Step by step through a nanobody against DNA-deoxyinosine glycosylase

The target was DNA-deoxyinosine glycosylase from Pseudomonadota, an enzyme that removes deaminated adenine from DNA; the sequence shown may be one domain of it. The binder was a nanobody of 113 residues. Everything said here about poses and binding came from a structure prediction model, so treat it as reasoned guesswork, not as measurement. Residues are numbered sequentially along each chain, not by an antibody scheme.

Target sequence: MTRLHGLPPIENPEACALVLGSMPGGASLRAARYYAHPQNLFWTFMGDLVGASPVLPYDVRVQHLRDAGIALWDVIGACEREGSLDSAIRGAVANDFATFFATHTKLRAVLFNGATAETTFRRQLPDTIVPADVALVRLPSTSPANRSIPTETKRLAWRDALAAAGVRVRPLPPV

Starting nanobody: DVQLQASGGGSVQAGGSLRLSCVASQNISRFPRLGWYRQVPGSQRERVALIFLSNIDYAGSVEGRFTISRDNAKNSIYLQMNNLKPEDSAVYYCRAINRDGYWGQGTQVTVSS

Backbone model:
Amino acid sequence: MTRLHGLPPIENPEACALVLGSMPGGASLRAARYYAHPQNLFWTFMGDLVGASPVLPYDVRVQHLRDAGIALWDVIGACEREGSLDSAIRGAVANDFATFFATHTKLRAVLFNGATAETTFRRQLPDTIVPADVALVRLPSTSPANRSIPTETKRLAWRDALAAAGVRVRPLPPV
Amino acid sequence: DVQLQASGGGSVQAGGSLRLSCVASQNISRFPRLGWYRQVPGSQRERVALIFLSNIDYAGSVEGRFTISRDNAKNSIYLQMNNLKPEDSAVYYCRAINRDGYWGQGTQVTVSS
């Protein structure tokens, strides 16, 4: 059981969408990079949707997210965990969302990357912390541990949610 | 501009049900966010339910008791309120949000013990 601290947010004051996981996985914490596990679909989707391709250097991908109006964080700021699974999290302390929402007033949606991110957020934080017009949306997890939903179904859900939040998404390539 | 007309409020005993309706003057499919809000005197309006695409978010105090729905053909949004409690008493407002936010006229809901 190791005490872990999450990553700082990727942010731009103009962000219209906030993507939340529950806590970074082991690979991400070791690399100090969001979604560093090579089988995680997050960067594949961000490549397809906003040009943040996994073949680009991480800093360039991060800048593509910022330019698209996408902020990135996790619900948990500190915890104890055995392994990398969300089900192993104990002693969780949530990040300071009150301050985050006060400084990012153009947010239209919080997009939860998977069920655990949403349930953790709702358990750890009062309903009133979320601005009244900001939607809370559960998206299918990009985690390699979640194989129950086809990849194309996941990609379309992510595209539709980002577009509805005001992110300019790229056209999908021909099949 | 869209005009929103809310109706269906009234008085009911605790444990009862009401169905609110909100009719829009424009096609509601143009609005990525549609919701119901409520306000007690002296407080800010608070979110009760918000539709975002196919996703629906409810306030914790109403989850399991209230159901928001939409009917694009009728340009209407509904709130089915079951198992009503005195603390649900408020003026209820529908809201449609694209770049701008539009409010309906309120409809009073009063739940007596």

In the predicted pose, the nanobody sat against two target strands, the loops beside them and nearby helices. From CDR2, Phe52 rested in a greasy patch of Ala109, Ala135, Val137, Ala164 and Ala165. Leu50 lay on Ala135, and Leu53 on Asp160 and Ala164. Asn55 hydrogen-bonded to the backbone of Leu136 and touched Val137, while Asp57 formed a salt bridge with Arg122. In CDR1, Pro32 met Ala164, and Arg33 lay against Arg108 while hydrogen-bonding to the backbone of Asp133. In CDR3, Arg95 paired with Asp133 and Ile97 leaned on it. The framework helped too: Tyr37 and Arg47 held the loop from Ala132 to Val134, and the backbone of Gly60 hydrogen-bonded to Asp127. This design was the first baseline.

1. The first step paired two mutations, N55Y and R95Y. Asn55 had held the backbone of Leu136 and touched Val137; Arg95 had made the salt bridge with the target's Asp133. The pair was predicted to diminish binding, and the baseline stayed. The model settled on no clear pose, so the new contacts could not be read. One likely factor is that Tyr, being neutral, could not replace the salt bridge, but the step did not separate the two changes.

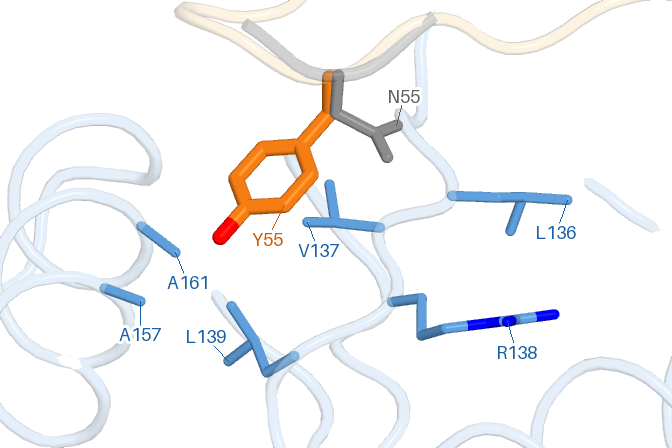
N55Y, laid onto the earlier design's pose, with the old side chain in gray, the new one in orange and target residues in blue, including Leu136, Val137 and Arg138. Here and below, any dashes link polar atoms that lie close in one sampled model; the text counts only contacts that most of the models share.

2. Next came F52W, at the centre of the greasy patch, where Phe52 had touched Ala109, Ala135, Val137, Ala164 and Ala165. By the model, the variant was less likely to bind, and the baseline was kept. Again no reliable pose emerged. Trp is aromatic like Phe but larger, so it may have been too bulky for the space.

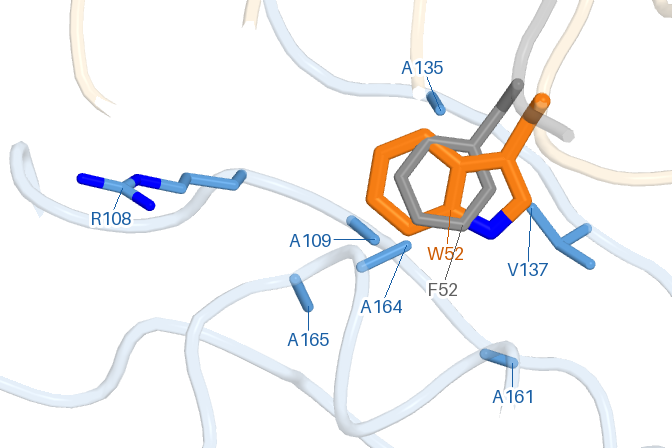
F52W beside the target's Ala109, Ala135, Val137, Ala161, Ala164 and Ala165, with Arg108 nearby.

3. This step combined Y58S in CDR2 with I97K in CDR3. Tyr58 had no steady contact with the target, whereas Ile97 leaned on Asp133. The model expected the two together to reduce affinity, and the baseline did not move. The pose was too uncertain to show what Lys97 did. A positive charge near Asp133 sounds favorable on paper, so the contacts do not explain this result.

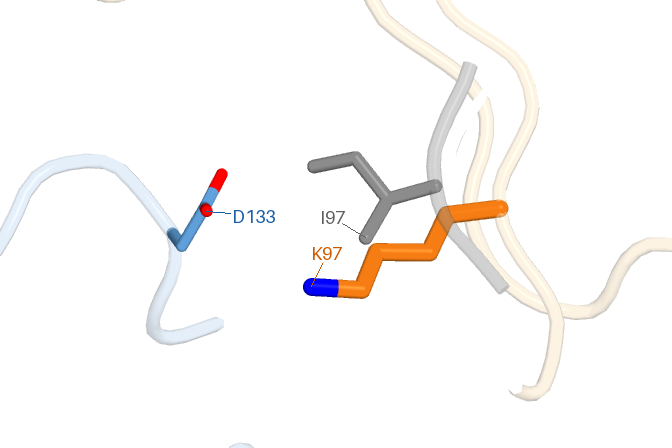
I97K beside the target's Asp133.

4. Two neighbors in CDR2 changed together, N55L and D57Q. Asn55 held the backbone of Leu136, and Asp57 carried the salt bridge with Arg122. The outcome was a predicted loss, so the same baseline went forward. No trustworthy pose came back. Leu cannot hydrogen-bond through its side chain and Gln has no charge to offer Arg122, so both old polar links were probably weakened, though their shares are unknown.

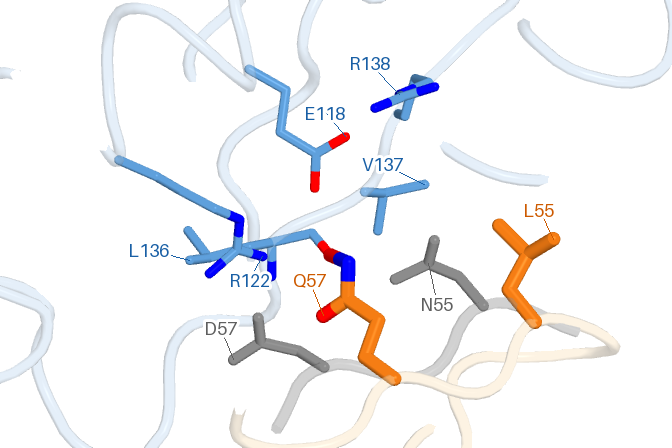
N55L and D57Q near the target's Arg122, Leu136 and Val137, with Glu118 and Arg138 also drawn.

5. R33K and N55K arrived as a pair. Arg33 lay against Arg108, a residue of like charge, and hydrogen-bonded to the backbone of Asp133; Asn55 had its usual place by Leu136 and Val137. The pair was predicted to be harmful, and the baseline remained. The new contacts were unclear. R33K kept the charge, while N55K put a new one beside greasy Val137, which may have been the costlier change; the step could not prove it.

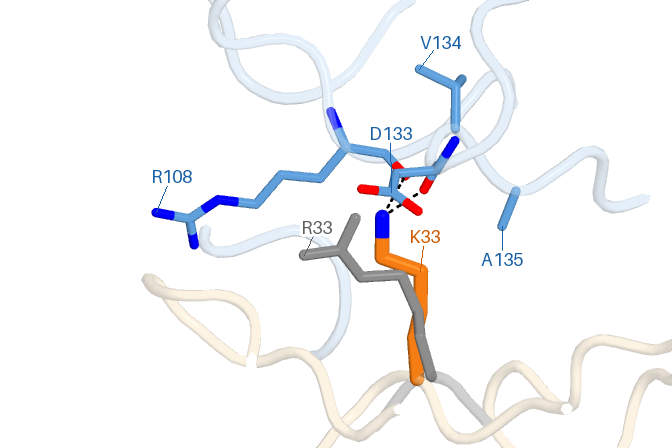
R33K beside the target's Arg108, Asp133, Val134 and Ala135.

6. A single, subtle mutation followed: L53I. Leu53 touched Asp160 and Ala164 on the target's helices. The model rated the Ile version less likely to bind, and the baseline held. It gave no firm pose. Leu and Ile match in size and greasiness and differ only in shape, so a tight fit here is possible, but the contacts do not show it.

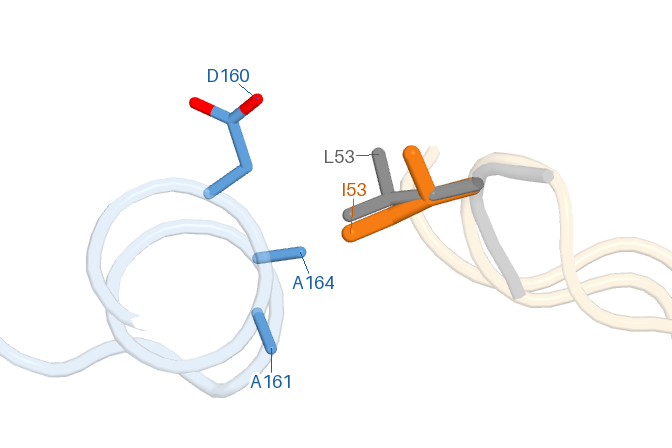
L53I beside the target's Asp160, Ala161 and Ala164.

7. R95E reversed the charge at the residue that formed the salt bridge with Asp133. Binding was predicted to diminish, and the baseline was unchanged. Although the pose was unclear, the likely reason is simple: Glu and Asp are both negative, so an attraction would have become a repulsion.

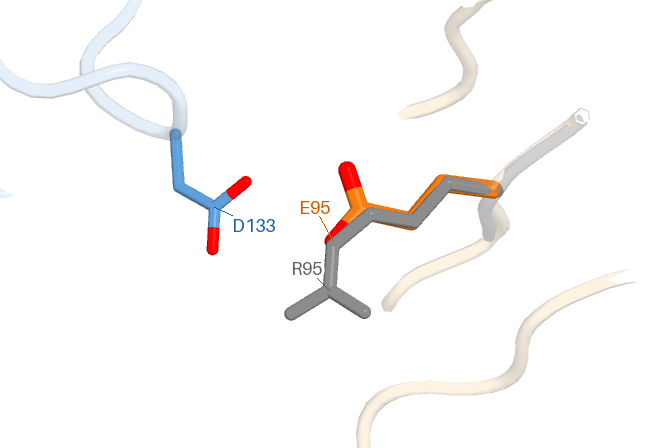
R95E, laid onto the earlier design's pose, beside the target's Asp133.

8. N98R fell in CDR3, at a residue with no steady contact with the target. It was predicted to boost binding, and the N98R design became the new baseline. Arg98 made only a faint contact with Arg108, another positive residue, so the contacts do not account for the gain.

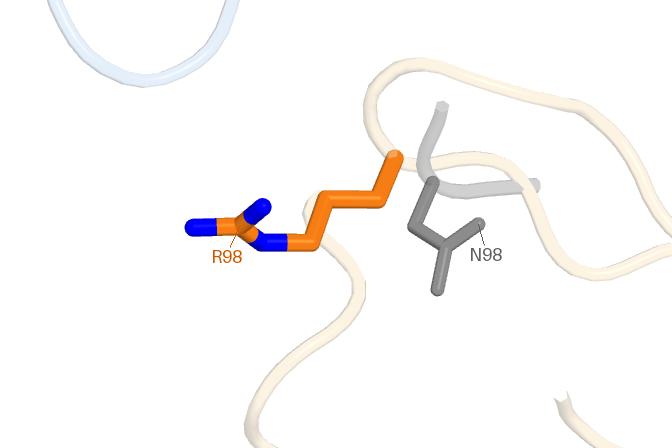
N98R in CDR3, with no target residue close enough to be drawn.

9. On that new baseline, S54D changed a CDR2 residue that had no steady contact with the target. The mutation was predicted to be harmless, with binding about level, and the baseline was not replaced. Asp54 also found no steady partner, which fits a side chain that plays little direct part in the interface.

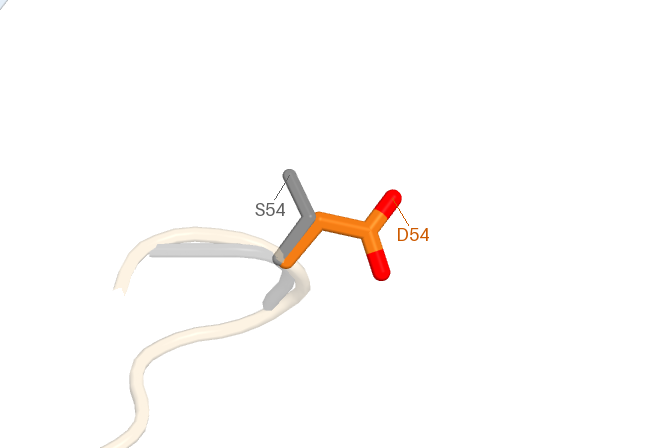
S54D in CDR2, with no target residue close enough to be drawn.

10. F52M and R95W came together. Phe52 filled the greasy patch, now touching Ala161 as well, and Arg95 held its salt bridge with Asp133. The model predicted a large loss, and the N98R baseline stayed. No dependable pose was available. Trp has no charge to pair with Asp133, which probably hurt, but how much F52M added cannot be told.

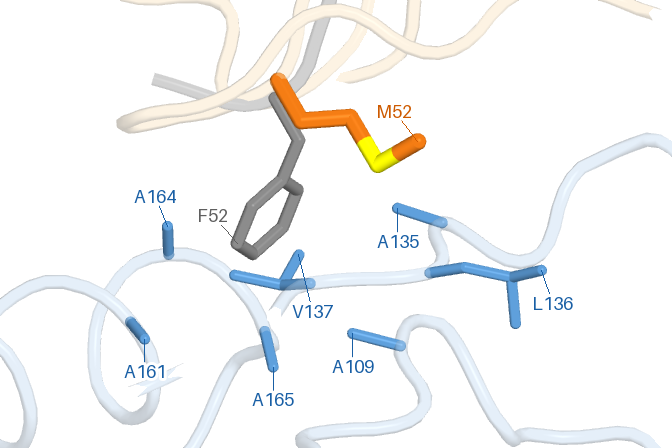
F52M, laid onto the earlier design's pose, beside the target's Ala109, Ala135, Val137, Ala161, Ala164 and Ala165, with Leu136 also drawn.

11. R33L and I97V were the next pair. Arg33 lay along Arg108 and bonded to the backbone of Asp133, whose side Ile97 also touched. Affinity was expected to fall sharply, and the baseline did not change. The pose was unresolved. Leu33 lacked both the charge and the hydrogen-bonding ability of Arg, a plausible cause, though I97V may have contributed.

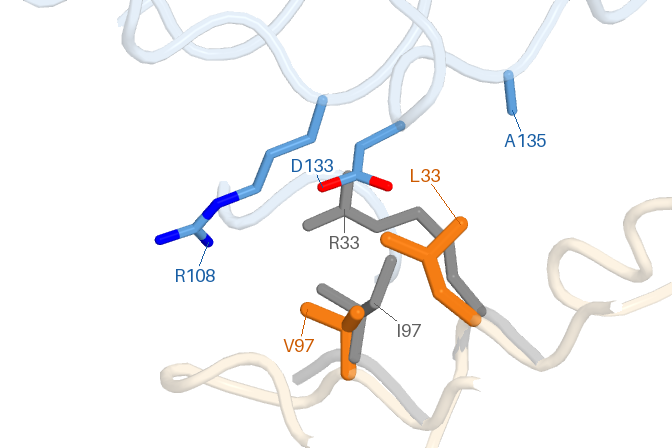
R33L and I97V, laid onto the earlier design's pose, beside the target's Arg108, Asp133 and Ala135.

12. N55R stood alone, which made it informative about a residue so far changed only in company. Asn55 still held the backbone of Leu136 and touched Val137. By the model, the Arg version was far less likely to bind, and the baseline was retained. Its contacts could not be read with confidence. A long, charged side chain probably suits the space beside Val137 poorly, where a small, neutral polar one had sat.

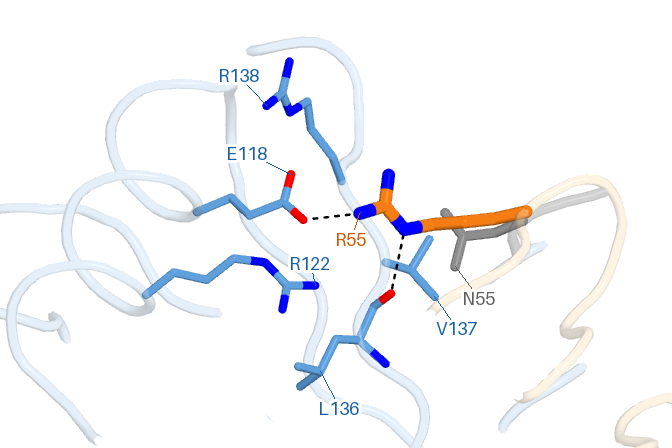
N55R near the target's Leu136, Val137 and Arg138, with Glu118 and Arg122 also drawn.

13. L53V and N55M changed two CDR2 contacts at once: Leu53 with Asp160 and Ala164, and Asn55 with Leu136 and Val137. A heavy predicted loss followed, and the baseline stood. The model offered no clear pose. Met could not have replaced Asn's side-chain hydrogen bond, which may be part of the cause, but the two effects remain tangled.

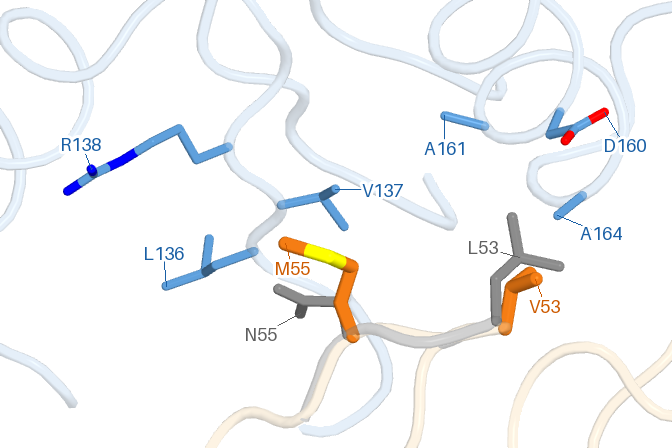
N55M and L53V, laid onto the earlier design's pose, near the target's Leu136, Val137, Asp160 and Ala164, with Arg138 and Ala161 also drawn.

14. D57G removed the whole side chain that formed the salt bridge with Arg122. The change was predicted to be harmful, and the baseline stayed put. This time the pose could be read: Gly57 had no steady contact, and nearby Asn55 also lost its hydrogen bond to the backbone of Leu136. Losing the negative charge opposite Arg122 is the likely root of it.

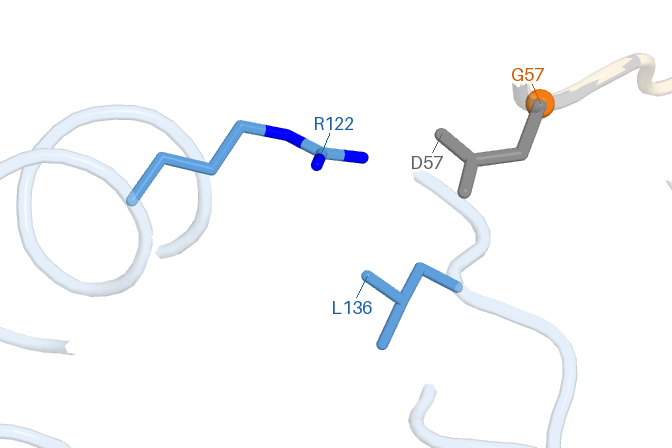
D57G near the target's Arg122 and Leu136.

15. I97A and R99Q changed CDR3 together. Ile97 had leaned on Asp133, while Arg99 had only brushed Arg108. The pair was expected to enhance affinity by a wide margin, and the design carrying both became the baseline. Ala97 lost its steady contact, but the backbone of Gln99 hydrogen-bonded to Arg108. Elsewhere, Arg33 gained a salt bridge with Asp133, and Asp100 gained one with Arg108. Taking a positive charge away from Arg108 may have helped, though neither mutation can claim the gain alone.

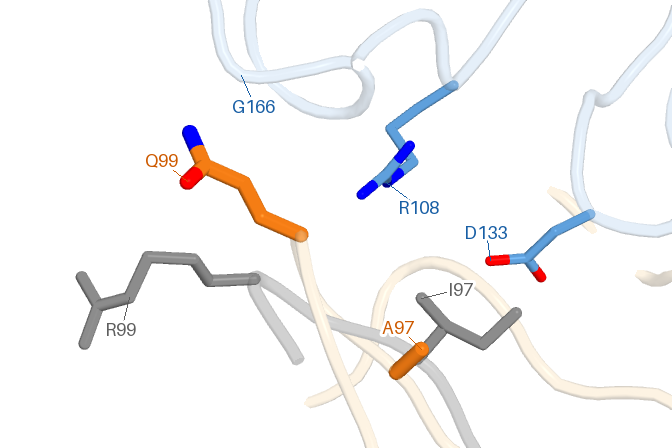
R99Q and I97A near the target's Arg108 and Asp133, with Gly166 also drawn.

16. F52L returned to the greasy patch, this time alone. Phe52 had touched Ala109, Ala135, Val137, Ala161, Ala164 and Ala165. Predicted binding was essentially unchanged, so the baseline was kept. The pose shifted, and Leu52 touched only Ala164. Arg33 left Arg108's side chain and its salt bridge with Asp133, and instead hydrogen-bonded to the backbones of Arg108 and Ala164 while touching Ala164. Leu is smaller than Phe but still greasy, and the new Arg33 contacts may have offset what was lost.

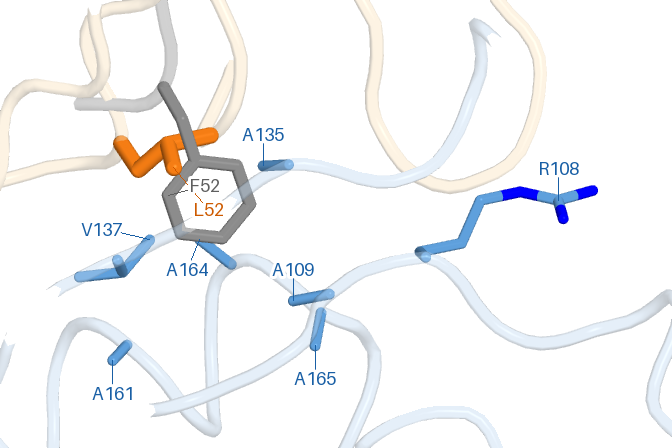
F52L near the target's Arg108, Ala109, Ala135, Val137, Ala161, Ala164 and Ala165.

17. R33Q tested Arg33 by itself. In the baseline it lay along Arg108, hydrogen-bonded to the backbone of Asp133 and formed a salt bridge with that residue. The model predicted a severe loss, and the baseline remained. Gln33 made only faint contact with Asp133 and Ala164. Tyr37 lost a hydrogen bond to Asp133, Arg95 lost its salt bridge there, and Asp100 lost its own with Arg108. Gln is polar but uncharged, so it could not keep the pairing with Asp133, and the surrounding network seems to have loosened too.

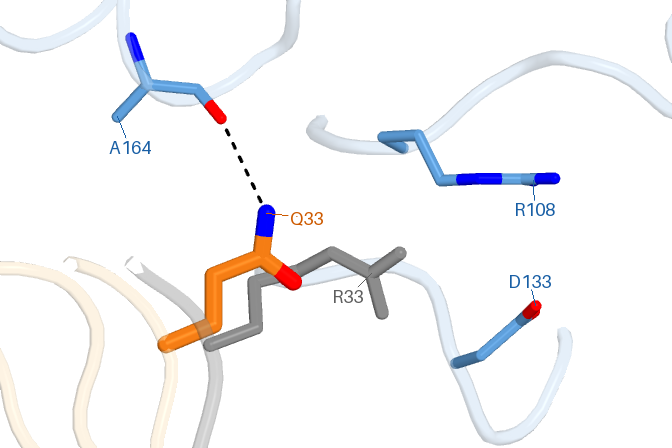
R33Q near the target's Arg108, Asp133 and Ala164.

18. A97L put a larger greasy side chain where Ala97 had made no steady contact. It was predicted to be helpful, and the A97L design became the baseline. Leu97 reached Asp133, and Tyr37 and Arg47 gained hydrogen bonds to the backbone of Ala132. Against that, the salt bridges of Arg33 with Asp133 and Asp100 with Arg108 disappeared, as did Gln99's backbone hydrogen bond to Arg108. The added size probably restored contact at 97, but the mixed exchange does not fully explain the gain.

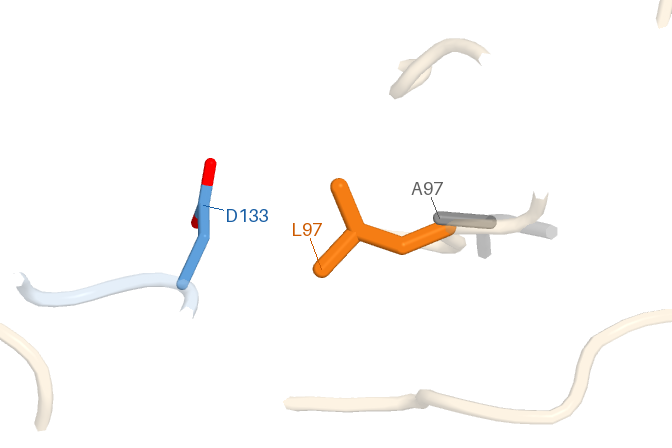
A97L beside the target's Asp133.

That last baseline was the best design overall. It carried I97L, N98R and R99Q relative to the start, and by the model it was far more likely to bind, with moderate confidence in its interface.

Final nanobody: DVQLQASGGGSVQAGGSLRLSCVASQNISRFPRLGWYRQVPGSQRERVALIFLSNIDYAGSVEGRFTISRDNAKNSIYLQMNNLKPEDSAVYYCRALRQDGYWGQGTQVTVSS

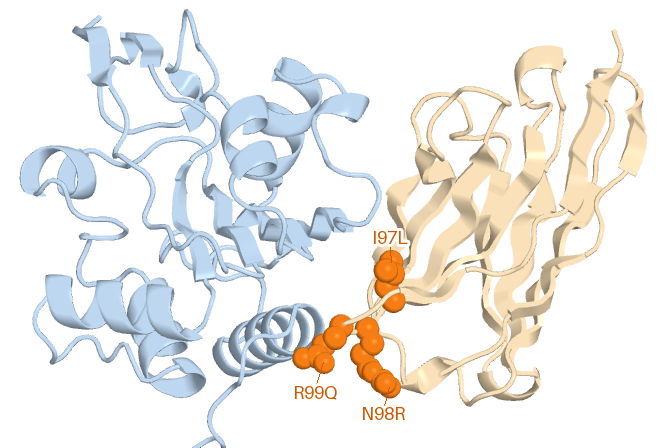
The whole final complex, with the target in pale blue, the binder in pale orange and the side chains that differ from the start as orange spheres.

What did this target want from a binder? The predictions favored a greasy CDR2 side chain at 52, facing the target's alanines and Val137. Phe and Leu were both accepted there, while the larger Trp was not. They favored Leu at 53, since even Ile alone was marked down. At 55 they favored Asn, small and able to hydrogen-bond by Leu136. Arg alone did badly there, and Tyr, Leu, Lys and Met appeared only in losing pairs. At 57, a negative charge facing Arg122 looked valuable: Gly alone was costly, and Gln lost alongside another change.

Around Asp133, the predictions favored positive charge at both 33 and 95. Gln at 33 and Glu at 95 each did harm alone. Lys at 33 also lost, but in company, so charge may not be the whole story there. At 97, Leu was preferred to Ala; Lys and Val were seen only in losing pairs, and Leu was never compared directly with Ile. Arg98 helped without a clear reason, and Gln99 came in with I97A, so its own share is unknown. Position 54 seemed indifferent to Asp.

The changes to avoid, then, are oversized side chains at 52, a long charged one at 55, and any that cancel the charges facing Arg122 and Asp133. The predicted gains all came from CDR3, at positions 97 to 99, with the CDR1 and CDR2 contacts left in place.